# Tuning a nanobody against a glutaredoxin domain

The target, a glutaredoxin domain-containing protein from Dasania marina: MTRPFKNLTPGNKMTEISIYGRADCPFCVKAVTLSKAKGYDYTFFNIIENNLTMDDLKKIIGRDVSTVPQIYKDKDYIGGYSEFEKTEIDSNS

The starting nanobody: EVQLVESGGGLVQTGDSLRLSCAASGSSGGFALMAWFRQAPGKQRELVARVILDGSTAYADFAKVRFTISRDTAKQTVYLQMSSLRPEDTAVYYCAVLIVPPQYWGQGTQVTVSS

Modelled complex:
Amino acid sequence: MTRPFKNLTPGNKMTEISIYGRADCPFCVKAVTLSKAKGYDYTFFNIIENNLTMDDLKKIIGRDVSTVPQIYKDKDYIGGYSEFEKTEIDSNS
Amino acid sequence: EVQLVESGGGLVQTGDSLRLSCAASGSSGGFALMAWFRQAPGKQRELVARVILDGSTAYADFAKVRFTISRDTAKQTVYLQMSSLRPEDTAVYYCAVLIVPPQYWGQGTQVTVSS
Repeated sequence: MTRPFKNLTPGNKMTEISIYGRADCPFCVKAVTLSKAKGYDYTFFNIIENNLTMDDLKKIIGRDVSTVPQIYKDKDYIGGYSEFEKTEIDSNS
Repeated sequence: EVQLVESGGGLVQTGDSLRLSCAASGSSGGFALMAWFRQAPGKQRELVARVILDGSTAYADFAKVRFTISRDTAKQTVYLQMSSLRPEDTAVYYCAVLIVPPQYWGQGTQVTVSS
């Protein structure tokens, strides 16, 4: 396995960003790029790899959403890319 | 903290059946998704099957006829019943679970199918 698991071991910060989306989605790419540029600790959850529809994603996150990305800071919901871009995130939280 | 305990792998012959189990703990609210993935040597990890919180399932094409995913919500355990096993099913099988967020993975259990 070429990428380490990010979420199963001690040491993850409370500021972890979780991005639900598709790899070919431009705003999902922007969310990942922004996370890298800001130095955020992030995980990308690929809904295609998990064979999930948008209806499945609605059930999983418990929200009536129709687009990707869907983004969390730790367990707190941020929203889509527009909300994420505007969010001030403290890496020491 | 989420902990996953996988079991049921081993060495079998072509045509045999195996049942994999993965007991998950560490979430009072349960799991939104439970899944099995596999990775054969030199190949990319691939989804075998997944079940989500409403009980709906999905399978990879190779698994649709021969494998069945199920869960016991009281035990927070996911199963993979594998039937009519073939040498190409030889892989490390990984359990994965999702609490929103993030997704958690087990260490894997080896399944080897001899011809």

The site spans target helix residues E49, N50, D56, K59 and I60, strand residues E16, S18, Y20, F45 and Y72, and nearby loop residues including N51, L52 and K75. Structures and binding verdicts alike are predictions from modeled interfaces, not measurements.

Numbering runs sequentially along each chain, without an antibody scheme. Substitutions always belong to the binder, and each variant is compared with the incumbent, the best design so far.

## The CDR3 tip and CDR2

Is the binder weaker or stronger with P101I? Prediction: much weaker.

Binder P101, in CDR3, rests on target S18 and Y72. With isoleucine, no reliable pose emerges. Both residues are nonpolar, but proline also restrains the backbone, so the loop may depend on that shape.

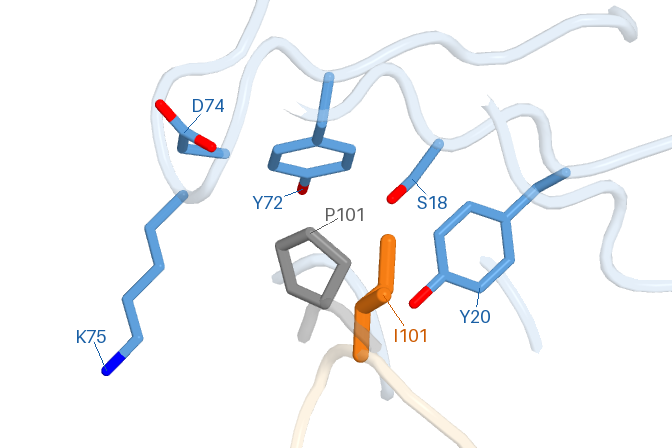
P101I near target S18, Y20 and Y72, with the old side chain gray, the new one orange and target residues blue. Here and below, any dashes link polar atoms that lie close in one sampled model; the text goes by what most predictions agree on, which may be fewer bonds.

Which bin fits S56G/Y59H: stronger binder, weaker binder or no change? Prediction: essentially no change.

In CDR2, neither serine nor glycine at 56 holds a steady contact, and histidine at 59 only grazes target N51, as tyrosine does. Little seems at stake here, and the incumbent stays.

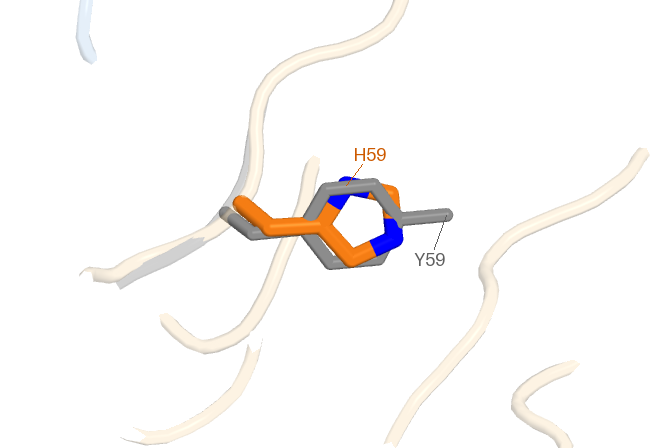
Y59H, with no target residue close enough to be drawn.

What does L53V do to affinity for the target? Prediction: it raises it.

Binder L53, in CDR2, merely brushes target K59 and I60, whereas valine settles against K59. The shorter side chain may fit better along the lysine's nonpolar stem. This variant becomes the incumbent.

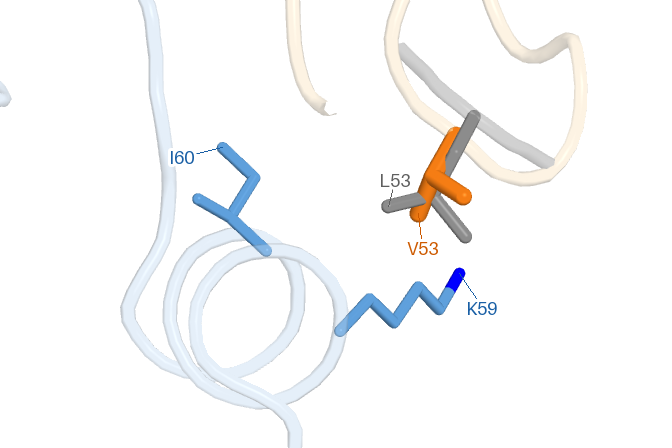
L53V beside target K59 and I60.

## Around target F45 and the neighboring helix

Is binding gained or reduced with L98I? Prediction: reduced.

Binder L98, in CDR3, lies against target Y20 and F45. Isoleucine keeps only F45, and binder V100 loses target I60 and I61. Branching nearer the backbone probably disturbs this hydrophobic cluster, and new contacts with target L8 and P10 do not appear to compensate.

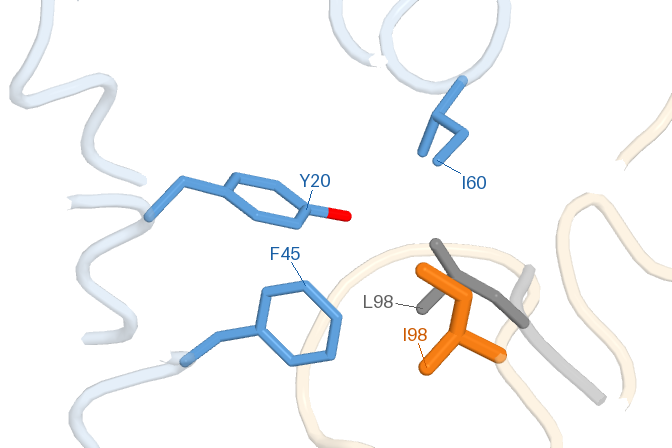
L98I among target Y20, F45 and I60.

Does Q103E compromise binding? Prediction: yes, it does.

Binder Q103, in CDR3, touches target F45 and hydrogen bonds to target N50. Glutamate keeps the packing but loses the bond, while binder L33 picks up N50. The likely cost is replacing a neutral hydrogen-bond donor with a charge beside an aromatic ring.

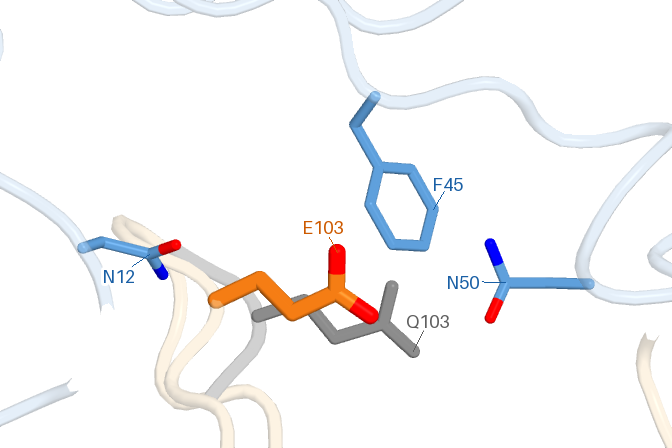
Q103E near target N12, F45 and N50.

Does I52L/S56K make a weaker or stronger binder? Prediction: weaker.

In CDR2, I52 contacts target D56 and I60, but leucine retains only D56. Where serine skims target D56, lysine forms a salt bridge, yet also approaches the like-charged target K59. The pose shifts: binder L98 gains target I60, while V53 loses target K59 and P101 loses target Y72. Either substitution could be responsible, so a new salt bridge is no guarantee.

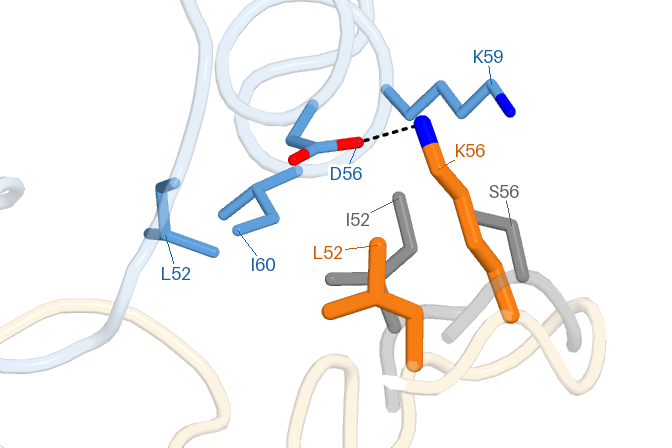
I52L/S56K facing target L52, D56, K59 and I60.

Where does L33I/S56L belong: stronger, weaker or unchanged? Prediction: a much weaker binder.

In the incumbent, CDR1's L33 leans on target L52, and CDR2's S56 hardly reaches target D56. The variant has no dependable pose. Isoleucine's branch may fit poorly, or leucine may be unwelcome near the charged helix.

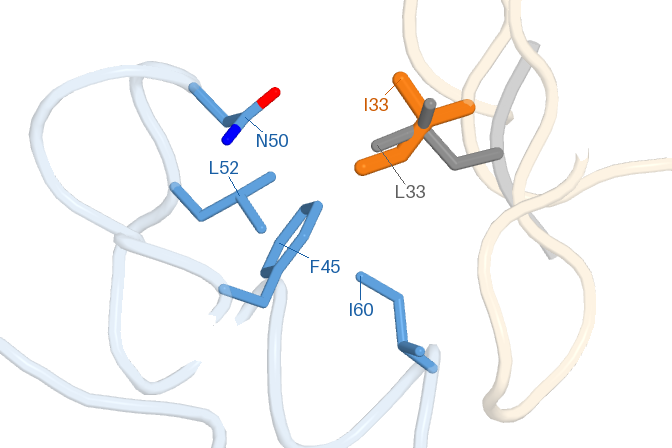
L33I near target F45, N50, L52 and I60.

How does V100D/P101Y affect affinity? Prediction: it lowers it.

Binder V100, in CDR3, nestles among target I60, I61 and Y72, while aspartate just grazes target Y20. Tyrosine at 101 trades proline's contacts with target S18, Y20 and Y72 for K75, and the pose moves. A charge plausibly suits this greasy patch badly, though losing proline may matter too.

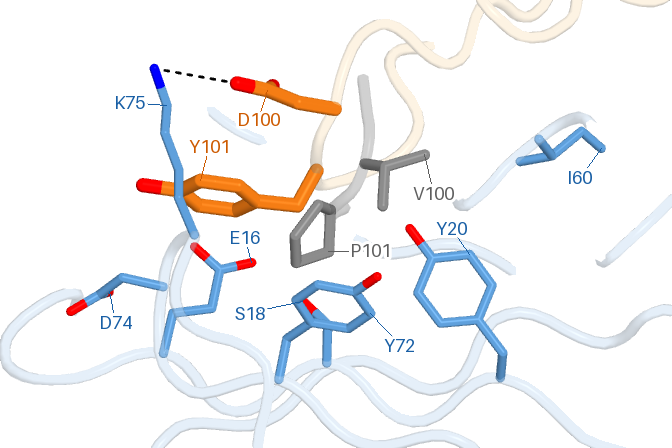
V100D/P101Y near target S18, Y20, I60, Y72 and K75.

With L98F, is binding gained or reduced? Prediction: reduced.

Phenylalanine keeps leucine's partners, target Y20 and F45, but binder V100 loses target I61. Since isoleucine also costs V100 contacts, position 98 seems to need leucine's shape as well as its hydrophobicity.

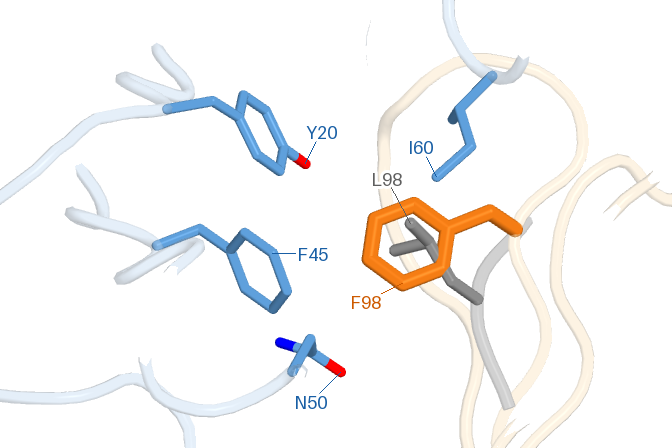
L98F beside target Y20, F45 and I60.

## CDR2 and CDR3 across the site

Is binding compromised by R50T/V100L? Prediction: yes, severely.

Binder R50, in CDR2, hydrogen bonds to the backbone of target N50 and N51, lies against target L52 and forms a salt bridge with target D56. Threonine lacks that reach and charge, and leucine may crowd V100's place by target I60, I61 and Y72. With no trustworthy pose, both explanations remain guesses.

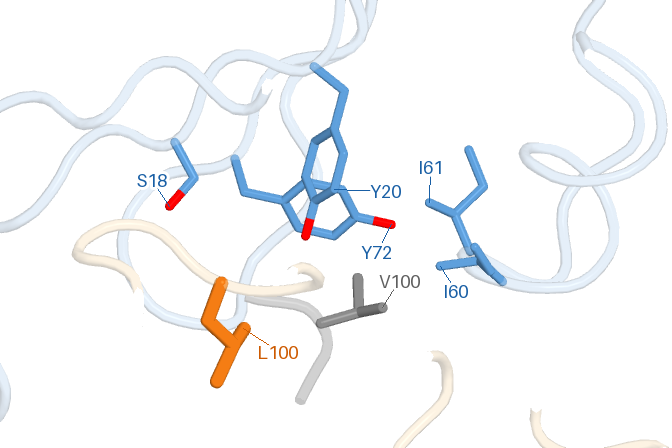
V100L laid onto the earlier design's pose, near target Y20, I60, I61 and Y72.

Weaker or stronger: the binder with P101S/Q103Y? Prediction: far weaker.

This pair removes proline's ring from target S18, Y20 and Y72, and glutamine's amide from target F45 and N50. The model finds no convincing placement. Both positions fare poorly when substituted alone, so either could contribute.

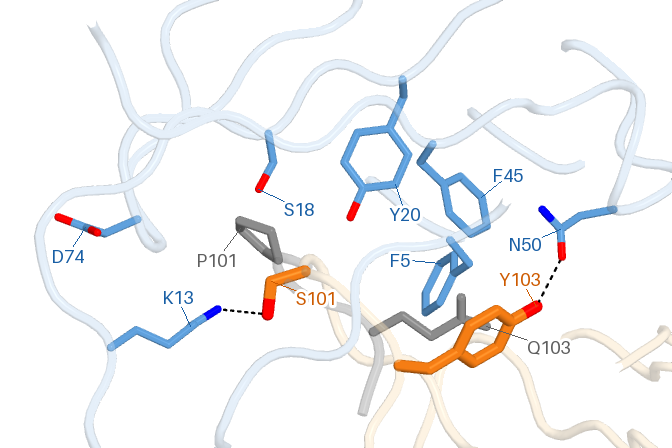
P101S/Q103Y near target S18, Y20, F45 and N50.

Does V53D/D54W sort as stronger, weaker or no change? Prediction: a weaker binder.

In CDR2, V53 and D54 both touch target K59, and D54 pairs with its charge. Aspartate at 53 finds no steady partner, while tryptophan covers target K59 and I60 without a salt bridge. Binder I52 loses target I60, though W105 gains target L8. Moving the acid one position apparently cannot preserve the ion pair.

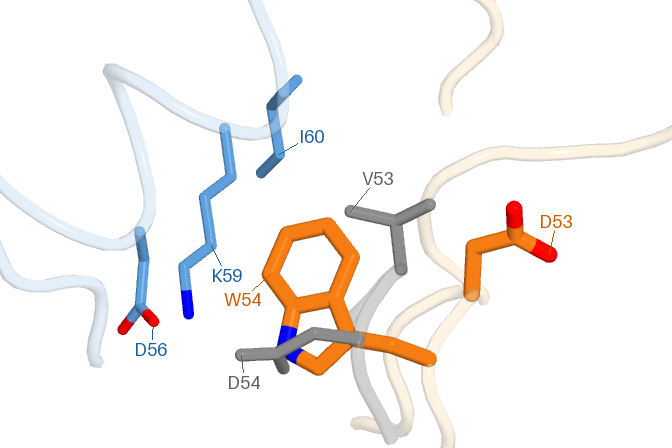
V53D/D54W beside target D56, K59 and I60.

What happens to affinity with R50E/Y104V? Prediction: it falls sharply.

No credible pose remains. CDR3's Y104 has no steady target contact to lose, whereas glutamate replaces the arginine paired with target D56. Repulsion between the two acids is a reasonable suspect, though Y104 might support its own loop.

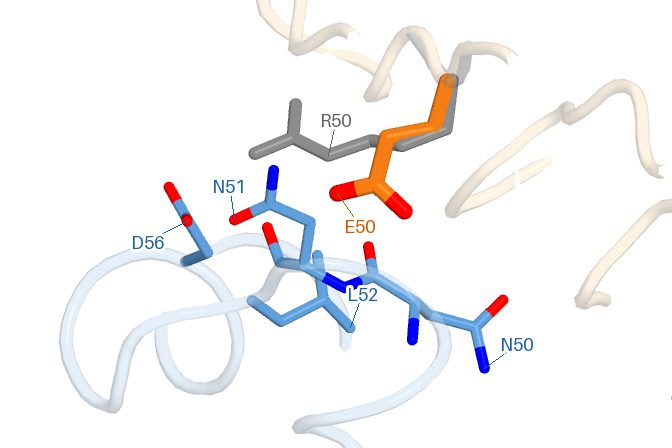
R50E laid onto the earlier design's pose, near target N50, N51, L52 and D56.

Does A58D/I99W gain or reduce binding? Prediction: it greatly reduces it.

CDR2's A58 sits against target N51, and CDR3's I99 lightly touches target Y20. The variant cannot be placed with confidence. Both replacements are larger and one is charged, so crowding or a buried charge could be the cause.

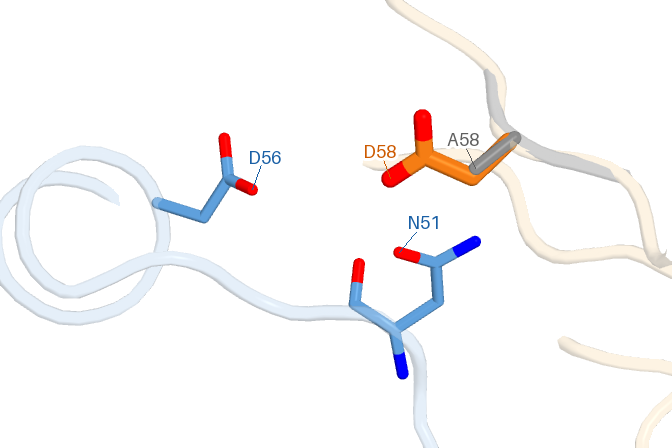
A58D laid onto the earlier design's pose, near target N51 and D56.

## CDR1 and the other loops

Does F31A/L33M compromise binding? Prediction: it doesn't; it strengthens it.

In CDR1, position 31 has no steady contact before or after. Methionine at 33 keeps target L52 and adds target F45 and N50, perhaps because its unbranched chain reaches further. Binder P101 gains a backbone hydrogen bond to target Y20, while R50 loses its bond to the target N50 backbone. The contacts point to methionine, but neither substitution is tested alone. Both pass into the new incumbent.

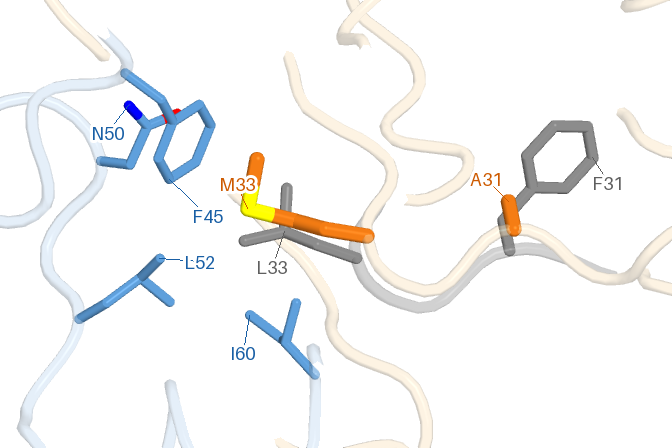
F31A/L33M near target F45, N50, L52 and I60.

Is the binder with R50H/Y104D weaker or stronger? Prediction: much weaker.

In this incumbent, R50 engages target N51, L52 and D56, and Y104 touches target N12. The variant yields no reliable pose. Histidine, shorter and mostly neutral, probably cannot stand in for arginine, although Y104D may share the blame.

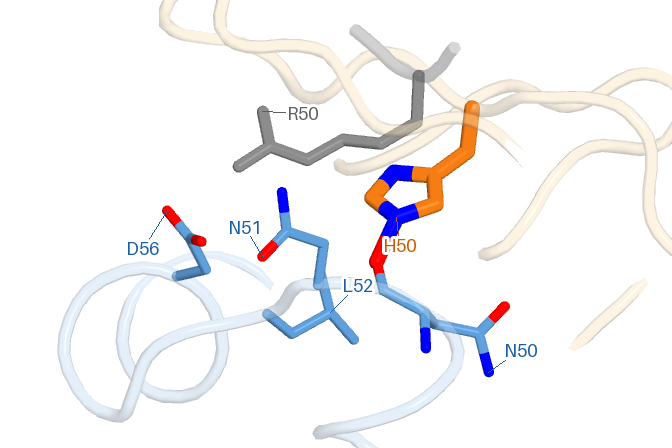
R50H near target N50, N51, L52 and D56.

Which bin takes G30E/P102Y: stronger, weaker or no change? Prediction: a much stronger binder.

CDR1 position 30 makes no steady contact as glycine or glutamate. In CDR3, proline at 102 touches target M14, whereas tyrosine lies against target K75. An aromatic ring suits a lysine side chain, but this exchange hardly explains so large a gain, and the credit cannot be divided. Both substitutions are kept.

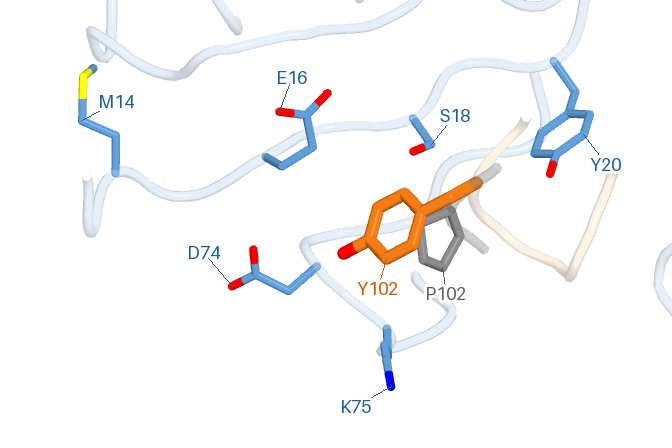
P102Y near target M14, E16, Y20 and K75.

## The whole interface

The best design carries G30E/F31A/L33M/L53V/P102Y. It has a confidently modeled interface and is predicted to bind far better than the start.

Its sequence: EVQLVESGGGLVQTGDSLRLSCAASGSSGEAAMMAWFRQAPGKQRELVARVIVDGSTAYADFAKVRFTISRDTAKQTVYLQMSSLRPEDTAVYYCAVLIVPYQYWGQGTQVTVSS

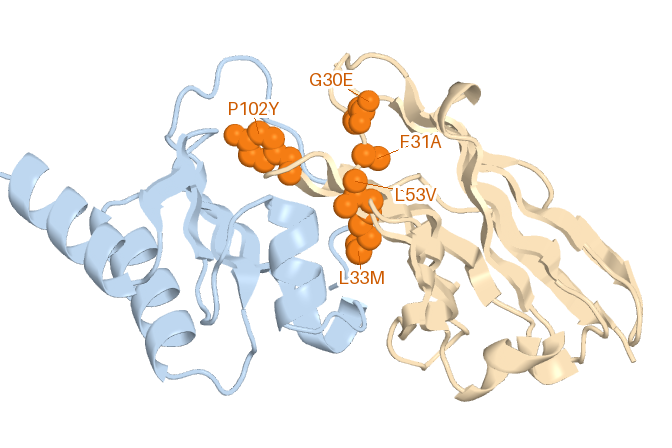
The final complex, with the target pale blue, the binder pale orange and side chains that differ from the start as orange spheres.

The predictions favor a closely fitted nonpolar center: binder L98 on target Y20 and F45, V100 on target I60 and Y72, and P101 on target Y72. They prefer neutral glutamine to glutamate at binder 103, beside target F45. Flexible M33 and aromatic Y102 extend the contact surface, though each arrives with a second substitution.

Along the helix, they favor complementary charges, with binder R50 opposite target D56 and binder D54 opposite target K59, supported by nonpolar I52 and compact V53. The case for R50, D54 and I52 rests on their contacts and on paired substitutions.

The predictions argue against replacing binder P101 or R50, reshaping L98, and putting acids at binder 100 or 103. Above all, they warn against judging a substitution by its own contacts while its neighbors lose theirs.